Side-chain swaps in an antibody Fv against a Desulfocurvibacter africanus dodecin

The surface covered by this antibody was a stretch of β-strand and the flank of a neighbouring helix on a dodecin domain-containing protein from Desulfocurvibacter africanus. Isoleucines and valines made much of it hydrophobic, with charged side chains scattered among them. Every structure and every verdict on binding here came from prediction, and nothing was measured.

Target sequence: MAVVKTIEIIAQSEKGFEDAVRTAVSEVAKSVRNIVSVWIKEFEAKVENNQVTVFRVTTKISFMVEK

Starting Fv: VH: QVQLQQSGPELEKPGASVKISCKASGYTSILDSINWVKQSHGKSLEWIGLINLKYGFTSYNQKFRGKATLTVDKSSSTAYMDLLSLTSEDSAVYFCARSNNLFGQMAYWGSGTPVTVSS VL: DIELTQSPAIMSASPGEKVTMTCSASSSVDDVHWYQQKSGTSPKRWIYDTSNLASGVPGRFSGSGSGNSYSLTISSVEAEDDATYYCQQYHSLRYTFGSGTKVEIK

The predicted pose of the binder on its target:
């Protein structure tokens, strides 16, 4: 029976929020198979000297696990 | 081989601050965090918080907000914990433990740093 | 934050006895991890993801549970099992340890 598990992963990118999401999934995919969705809990951009420098996302990544 | 090397014992006076360290060795990913755990003599484990080694984000136990501050030197993979406004209740052994954030298990533990606050 | 209540706080057992301890969460969690700590030493990862034994953990140990109720069982205790056992949860990067179960072997 397959069960859905969800984990909370924070990732960042200097390129944008979309790239930060891709980074989170790519890193989890190294250890986890069958990722089915990513829910974005929070978006945050870091600002230094009145310029955006880093895009951060707090994600919940869902995947299926055989039990 | 992953190892965590903690700084040595501390003896401080009430009202002082102390900074203790935990150096992590081995490969790190965006998933790796250092956790800090308090254990007073003869008592249970209390999770203080974590800091991510690569990104520096933190998560704290609400009980320790304002008491503990976590920082990291990313270039040396060294995590630090500052304890502020020390009282005798802060006397404890403080462990660091490395977790992979996928499932939050603490696979590697330091030997602990005793902190004693004398009156 | 999610509270983990362990029961019993202290137990005594003779070699060969089966012992079971519990970990109750104040709200549902996906899994718990268990750590063994002997006096004067650092905790060790013992059981992870509810039921997987860490490397080097004897087969007499097992873990089970789901939702807000989890347990650690030792099928036939041995003298080396004298230690305190802690459960831990990891929901939303806000971790909690249980209060601990001290196992004393007679």
């Amino acid at each position: 029976m397959a069960v859905v598990k969800t984990i909370e992963i924070i990732a960042q990118s200097e390129k944008g929020f979309e790239d930060a999401v891709r980074t989170a999934v790519s890193e989890v995919a190294k250890s986890v198979r069958n990722i089915v969705s990513v829910w974005i809990k929070e978006f945050e951009a870091k600002v230094e000297n009145n310029q955006v420098t880093v895009f951060r996302v707090t994600t919940k990544i869902s995947f299926m696990v055989e039990k | 081989q992953v190892q965590l090397q903690q700084s040595g014992p501390e003896l401080e006076k009430p009202g002082a601050s102390v900074k203790i360290s935990c150096k992590a060795s081995g490969y790190t990913s965006i998933l790796d965090s250092i956790n800090w755990v308090k254990q007073s003599h003869g008592k249970s484990l209390e999770w203080i918080g974590l800091i991510n080694l690569k990104y520096g984000f933190t998560s704290y136990n609400q009980k320790f907000r304002g008491k503990a501050t976590l920082t990291v030197d990313k270039s040396s993979s060294t995590a630090y914990m500052d304890l502020l406004s020390l009282t005798s209740e802060d006397s404890a052994v403080y462990f660091c433990a490395r977790s992979n954030n996928l499932f939050g298990q603490m696979a590697y533990w330091g030997s602990g740093t005793p902190v004693t606050v004398s009156s | 934050d999610i509270e983990l209540t362990q029961s019993p706080a202290i137990m005594s057992a003779s070699p060969g006895e089966k012992v079971t301890m519990t970990c109750s969460a104040s709200s549902s969690v996906d899994d718990v991890h268990w750590y063994q700590q002997k006096s004067g030493t650092s905790p060790k990862r013992w059981i992870y993801d509810t039921s997987n034994l860490a490397s080097g953990v004897p087969g007499r140990f097992s873990g089970s549970g789901s939702g807000n109720s989890y347990s650690l069982t030792i099928s036939s205790v041995e003298a080396e099992d004298d230690a305190t056992y802690y459960c831990q949860q990891y929901h939303s990067l806000r971790y909690t340890f249980g209060s601990g179960t001290k196992v004393e072997i007679k």

Residues are numbered sequentially along each chain, not by an antibody scheme. Binder residues carry the prefix VH or VL, and unprefixed residues belong to the target. In the starting model, VH Ile30, VH Leu31 and VH Leu102 lay against the helix at Glu27 and Val28. VH Tyr55, VH Phe57, VH Phe103 and VL Leu93 covered the strand between Ile7 and Gln12, and VL Asp31 formed a salt bridge with Lys5. Each mutant was built from and compared with the best design so far, called the parent.

Mutant 1. Three swaps were made: VH Tyr27 to Phe, VH Leu31 to Phe and VH Tyr55 to Phe. VH Tyr27 had no stable contact, VH Leu31 touched Ile9 and Glu27, and VH Tyr55 rested on Ala11 and Gln12, with a backbone hydrogen bond to Arg56. The mutant ranked worse, and the parent stayed. VH Phe27 made no stable contact either, while VH Phe31 added Val28. VH Phe55 kept Gln12 and the hydrogen bond but left Ala11. Losing the tyrosine hydroxyl may have mattered, though these small shifts did not clearly explain the result.

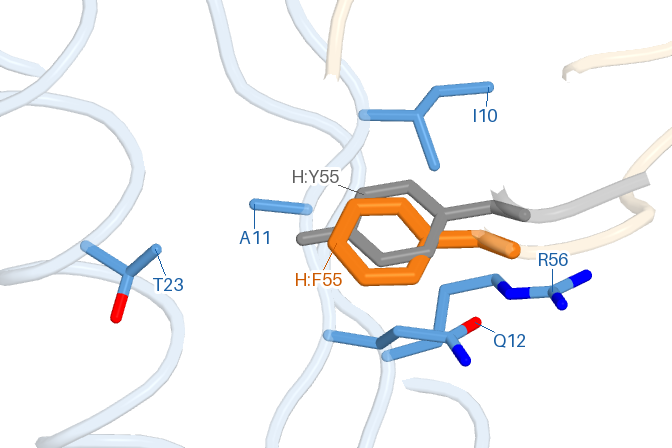
The swap of VH Tyr55 to Phe near Ala11, Gln12 and Arg56, with the old side chain in gray, the new one in orange and target residues in blue. Here and below, any dashes link polar atoms that lie close in one sampled model; the discussion ignores those that don't recur across predictions.

Mutant 2. VH Tyr55 to Leu was paired with VL Tyr90 to Arg. The first tyrosine had covered Ala11 and Gln12, and the second had only grazed Lys5. The pair was predicted to be very harmful. No reliable binding mode emerged, so new contacts could not be read. Leucine lacks the flat face of a ring, and arginine would bring positive charge close to Lys5, so either could have been responsible.

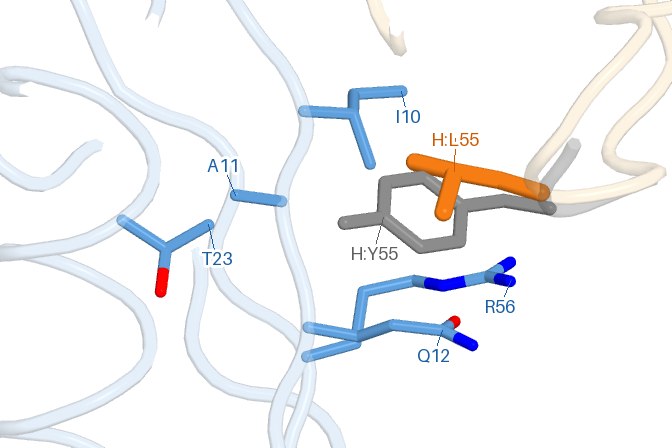
VH Tyr55 to Leu, shown with Ile10, Ala11, Gln12 and Arg56.

Mutant 3. The swaps were VH Leu31 to Thr, VH Leu102 to Tyr and VL Leu93 to Ile. These leucines had touched Ile9 and Glu27, Val28, and Ile10, respectively. The result was inferior by the score, and its placement on the target was uncertain. Threonine offers less hydrophobic surface than leucine, and tyrosine may have been too bulky beside Val28.

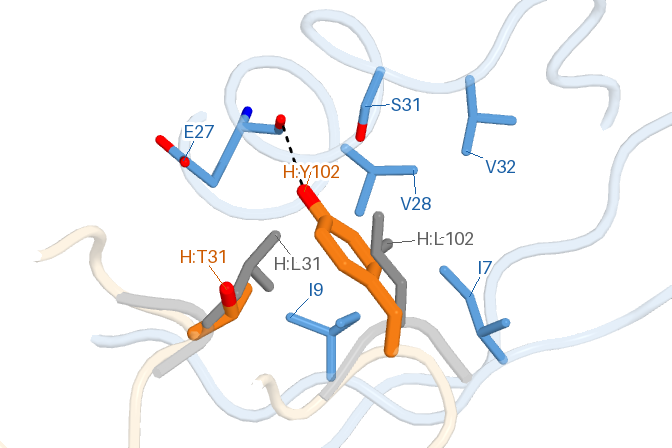
VH Leu102 to Tyr and VH Leu31 to Thr, among Ile7, Ile9, Glu27 and Val28.

Mutant 4. This mutant combined VH Phe57 to Tyr with VH Leu102 to Val. The phenylalanine had sat on Ile10 and the leucine on Val28. It ranked better and became the parent. VH Tyr57 stayed on Ile10, VH Val102 settled against Ile7, and neighbouring VH Phe103 picked up Val32. The shorter valine may have let the loop seat differently between strand and helix, but its share could not be separated from that of the tyrosine.

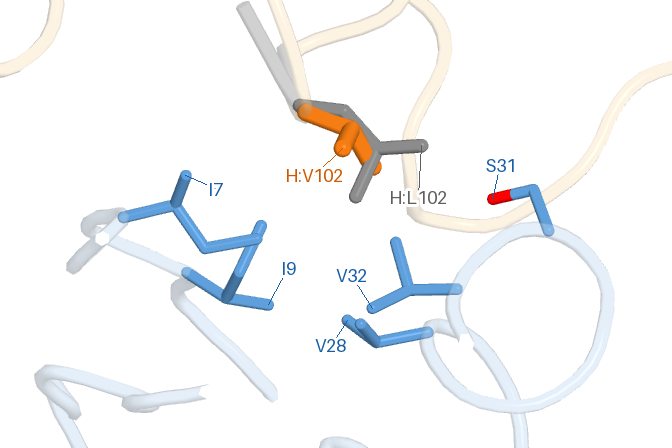
VH Leu102 to Val, with Ile7, Ile9, Val28 and Val32 nearby.

Mutant 5. VH Leu31 to Phe, VH Tyr55 to Ser and VH Asn101 to His went in together. In the parent, VH Leu31 touched Glu27, VH Tyr55 held its place by Ala11, Gln12 and Arg56, and VH Asn101 had no lasting partner. The predicted effect was strongly negative, and no trustworthy complex was obtained. Shrinking a contacting ring to serine was a plausible cause, although the other swaps could not be cleared.

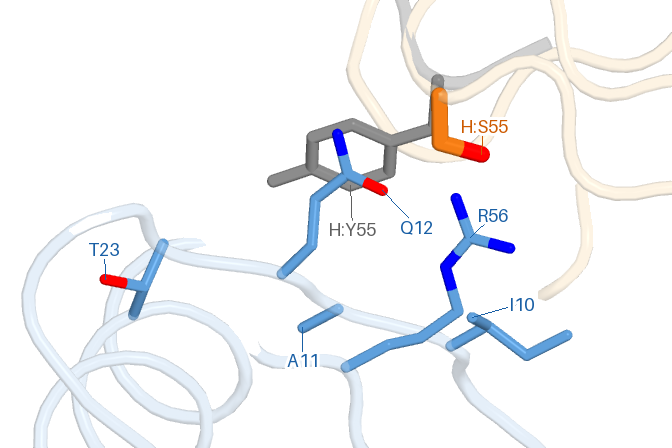
VH Tyr55 to Ser, beside Ala11, Gln12 and Arg56.

Mutant 6. The changes were VH Tyr57 to Asp, VH Val102 to Trp and VL Leu93 to Lys. VH Tyr57 and VL Leu93 had shared Ile10, while VH Val102 had lain on Ile7. This combination ranked far worse, with no dependable pose. Both partners of Ile10 had become charged, and burying charge against a hydrocarbon side chain is costly. Tryptophan may also have crowded the space that valine had filled.

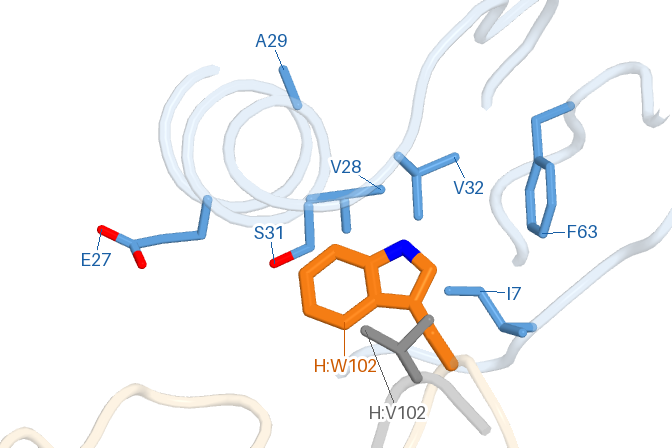
VH Val102 to Trp, surrounded by Ile7, Val28, Val32 and Phe63.

Mutant 7. VH Leu31 to Ser came with VH Tyr55 to Val and VH Phe103 to Ala. The old residues had touched Glu27, then Ala11, Gln12 and Arg56, then Val32 and Phe63, in that order. The mutant was greatly inferior by the score and could not be placed with confidence. All three side chains had shrunk, which probably removed too much packing surface at once.

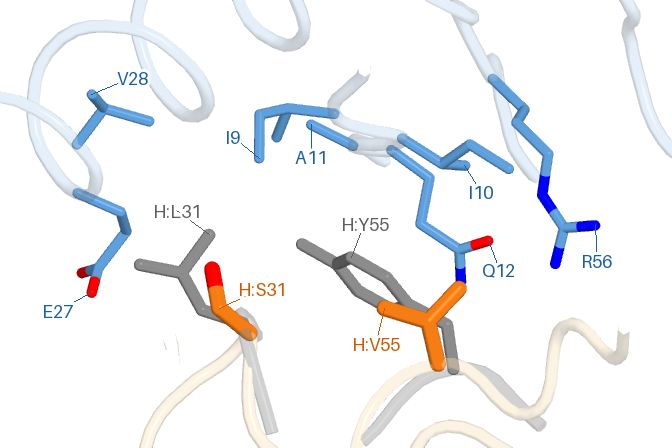
VH Tyr55 to Val and VH Leu31 to Ser, laid onto the parent's pose near Ile9, Gln12, Glu27 and Arg56.

Mutant 8. Here the swaps were VH Asn101 to Asp, VH Phe103 to Leu and VL Asp30 to Gly. The asparagine had no steady partner, the phenylalanine leaned on Val32 and Phe63, and the aspartate brushed Lys5. The set was predicted to be severely harmful, and the model found no settled arrangement. Losing a ring and an acid near Lys5 were both candidate causes, as was the new charge in CDR-H3.

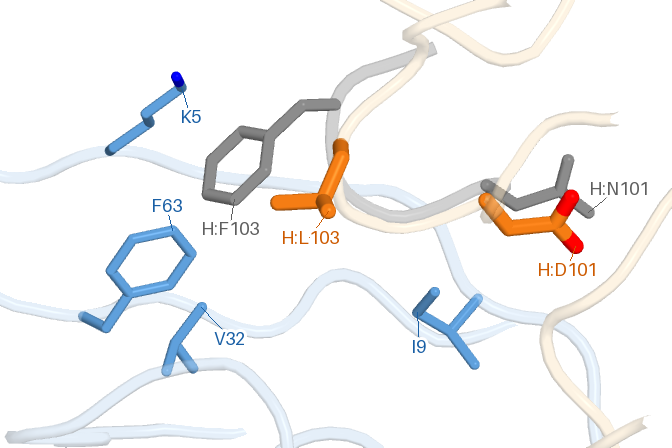
VH Phe103 to Leu and VH Asn101 to Asp, with Lys5, Ile9, Val32 and Phe63.

Mutant 9. VH Tyr55 to Ser was combined with VL Asp30 to His and VL Tyr90 to Phe. VH Tyr55 had lain on Ala11 and Gln12, VL Asp30 had skimmed Lys5, and VL Tyr90 had no stable contact in this parent. The mutant ranked much worse, though its contacts could be read. VH Ser55 kept Gln12 and the backbone bond to Arg56 but lost Ala11. VL His30 grazed Val4, and VL Phe90 held nothing steadily. VH Asn101 gained a hydrogen bond to the Glu8 backbone, while VH Phe103 left Val32 and Phe63. Thinner packing and the missing acid may have outweighed the new bond.

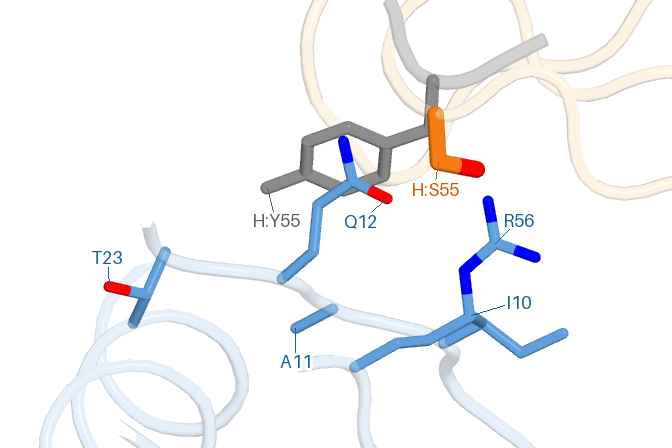
VH Tyr55 to Ser, drawn with Ile10, Ala11, Gln12, Thr23 and Arg56.

Mutant 10. The next set was VH Ser29 to Tyr, VH Tyr57 to Gly and VL Tyr90 to His. VH Ser29 had just reached Glu27, VH Tyr57 had covered Ile10, and VL Tyr90 had no regular partner. The predicted effect was large and negative, leaving the pose unresolved. Glycine has no side chain to lay on Ile10 and loosens a loop, which made it the most obvious suspect.

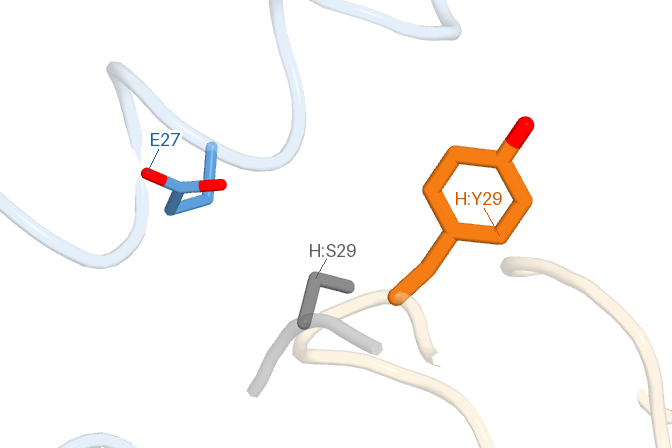
VH Ser29 to Tyr, next to Glu27.

Mutant 11. VH Ile30 to Val was joined by VH Asn101 to Ser and VH Met106 to Phe. Only the isoleucine had a steady contact, with Glu27. The mutant was superior by the score, and all three swaps were carried forward. VH Val30 kept Glu27, VH Ser101 lightly touched Glu8 and Ile9, and VH Phe106 had no steady target contact. VH Phe103 traded Val32 and Phe63 for Ser31. The contacts offered no clear explanation, though a subtle reshaping of CDR-H3 was possible.

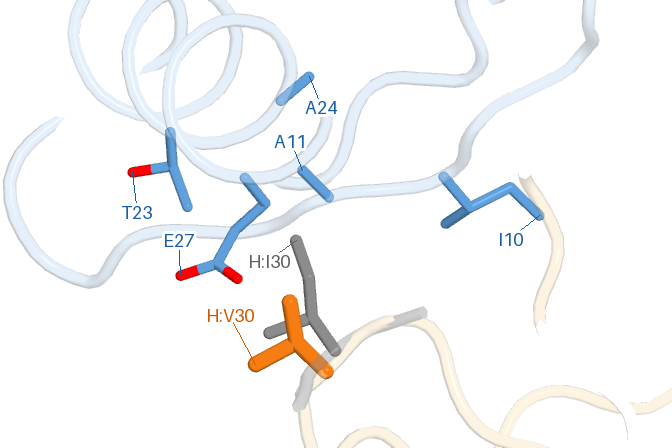
VH Ile30 to Val, near Thr23, Ala24 and Glu27.

Mutant 12. Two swaps were made, VH Tyr55 to Thr and VL Ser92 to His. The tyrosine still met Ala11, Gln12 and Arg56, and the serine now hydrogen-bonded to Glu8. The pair ranked far below the parent and gave no credible pose. Threonine could hardly replace the area of a ring, and histidine may have been too large to preserve the bond to Glu8.

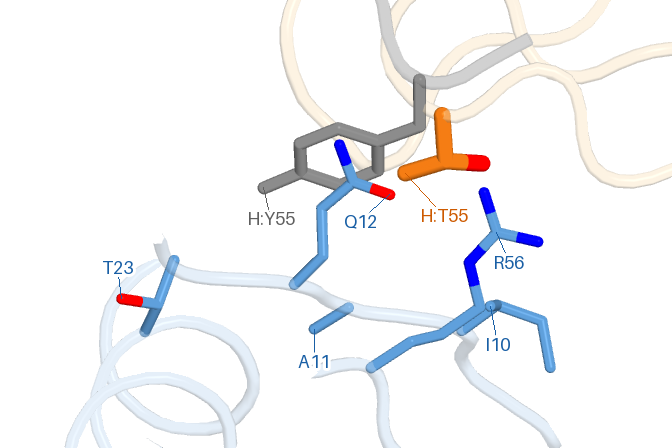
VH Tyr55 to Thr, with Ala11, Gln12 and Arg56.

Mutant 13. VH Tyr55 to His accompanied VL Leu93 to Asp. The old side chains had rested on Ala11 and Gln12, and on Ile10, respectively. These swaps were predicted to be very harmful, and the binding mode was uncertain. Histidine is a smaller, more polar ring. Aspartate would face hydrophobic Ile10 with acidic Glu8 close by, probably a poor match on both counts.

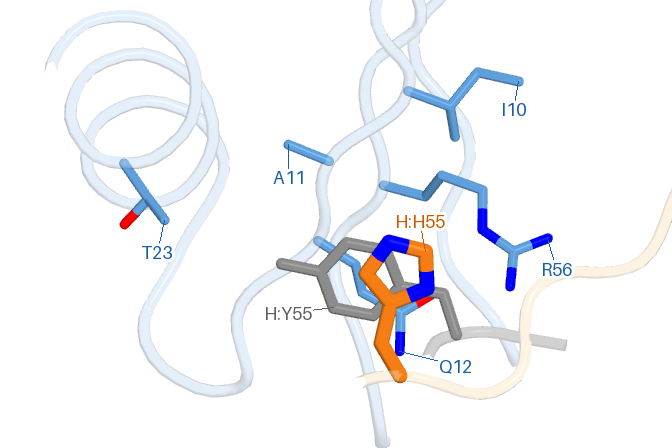
VH Tyr55 to His, alongside Ile10, Ala11, Gln12 and Arg56.

Mutant 14. The swaps were VH Tyr55 to Leu, VH Tyr57 to Arg and VH Val102 to Pro. The tyrosines had spanned Ile10 to Gln12, and the valine now touched both Ile7 and Val28. The mutant was far inferior by the score, without a reliable model of the complex. CDR-H2 had lost two rings and gained a positive charge near Arg56, and proline may have distorted CDR-H3.

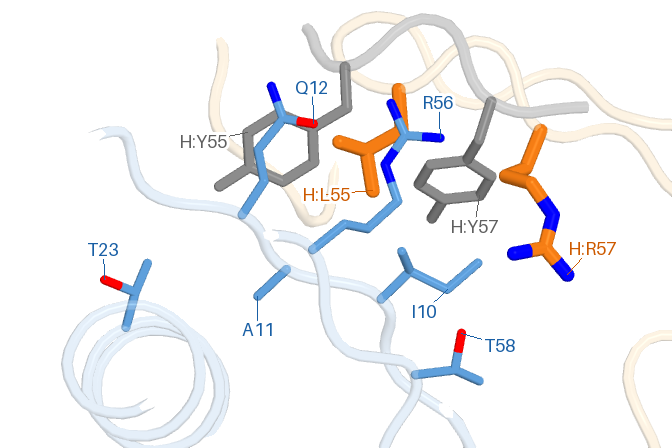
VH Tyr55 to Leu and VH Tyr57 to Arg, near Ile10, Gln12, Arg56 and Thr58.

Mutant 15. VH Leu31 to Phe was made with VH Phe103 to Tyr and VL His91 to Glu. VH Leu31 had touched Ile9 and Glu27, VH Phe103 had rested on Ser31, and VL His91 had no stable contact. The set was predicted to be helpful and gave the new parent. VH Phe31 added Val28, VH Tyr103 only brushed Ser31, and VL Glu91 made a backbone hydrogen bond with Lys60. Around Lys5, VL Asp49 gained a salt bridge and VL Tyr90 a hydrogen bond, while VL Asp30 bonded to the Thr6 backbone. Three contacts went: VH Tyr55 with Ala11, VH Val102 with Val28, and VL Ser92 with Glu8. The richer polar network plausibly drove the gain, but no swap could be credited alone, and VH Phe31 had also appeared in mutants 1 and 5, which ranked worse.

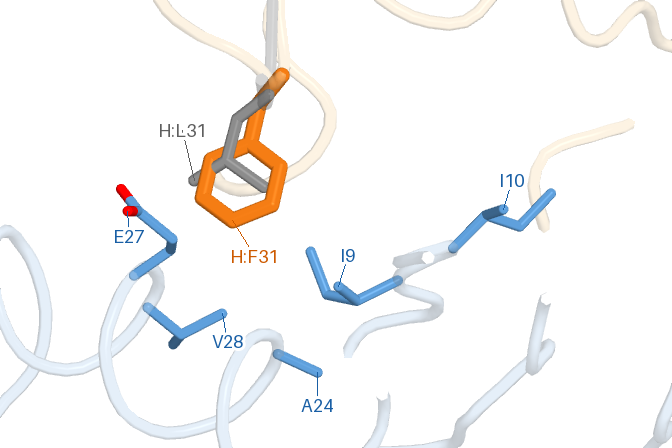
VH Leu31 to Phe, among Ile9, Ala24, Glu27 and Val28.

Mutant 16. VH Phe31 to Leu was grouped with VH Tyr55 to Phe and VH Tyr57 to Val. The old residues had touched Ile9, Glu27 and Val28, then Gln12 and Arg56, then Ile10. The mutant ranked far worse and was dropped. VH Leu31 kept all of its predecessor's partners, VH Val57 touched Ile10 and Arg56, and VH Val102 regained Val28. VH Phe55 stayed on Gln12 but lost the backbone bond to Arg56. That loss suggested a shifted CDR-H2, although the contacts hardly accounted for so large a fall.

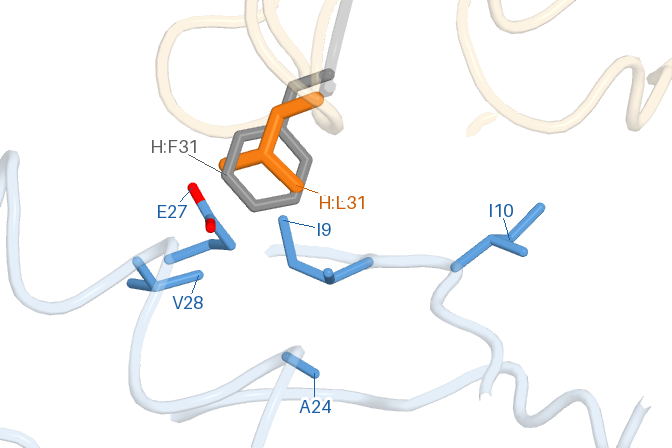
VH Phe31 to Leu, with Ile9, Glu27 and Val28.

The best design overall was mutant 15, which carried the swaps of mutants 4 and 11 along with its own. It ranked far better than the starting Fv, and its interface was predicted with confidence.

Final Fv: VH: QVQLQQSGPELEKPGASVKISCKASGYTSVFDSINWVKQSHGKSLEWIGLINLKYGYTSYNQKFRGKATLTVDKSSSTAYMDLLSLTSEDSAVYFCARSNSVYGQFAYWGSGTPVTVSS VL: DIELTQSPAIMSASPGEKVTMTCSASSSVDDVHWYQQKSGTSPKRWIYDTSNLASGVPGRFSGSGSGNSYSLTISSVEAEDDATYYCQQYESLRYTFGSGTKVEIK

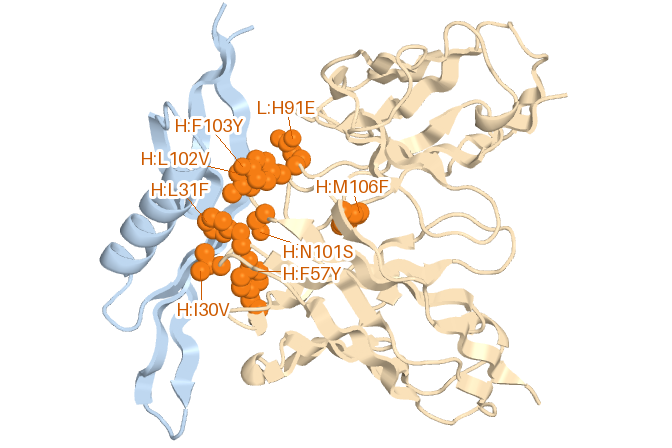
The whole final complex, with the target in pale blue, the binder in pale orange and the side chains that differ from the start as orange spheres.

For this target, the predictions favored hydrophobic cover for the strand isoleucines and the adjoining helix. That meant valine at VH 30 against Glu27, leucine or phenylalanine at VH 31 across Ile9 and the helix, and a compact valine at VH 102 on Ile7. Ile10 was best covered by an aromatic ring at VH 57 together with VL Leu93. Tyrosine was favored at VH 55, by Gln12 and Arg56, where every mutant replacing it ranked worse. An aromatic ring also persisted at VH 103, despite its slight final contact. On the polar side, the favored arrangement surrounded Lys5 with VL Asp30, VL Asp31, VL Asp49 and VL Tyr90, and included backbone hydrogen bonds from VL Glu91 to Lys60 and from VL Leu93 to Glu8.

The predictions disfavored charge against Ile10, large rings or proline at VH 102, small polar residues at VH 31, and removal of the acid at VL 30. Since every mutant carried several swaps, these preferences were inferred from combinations and were not established for any single position.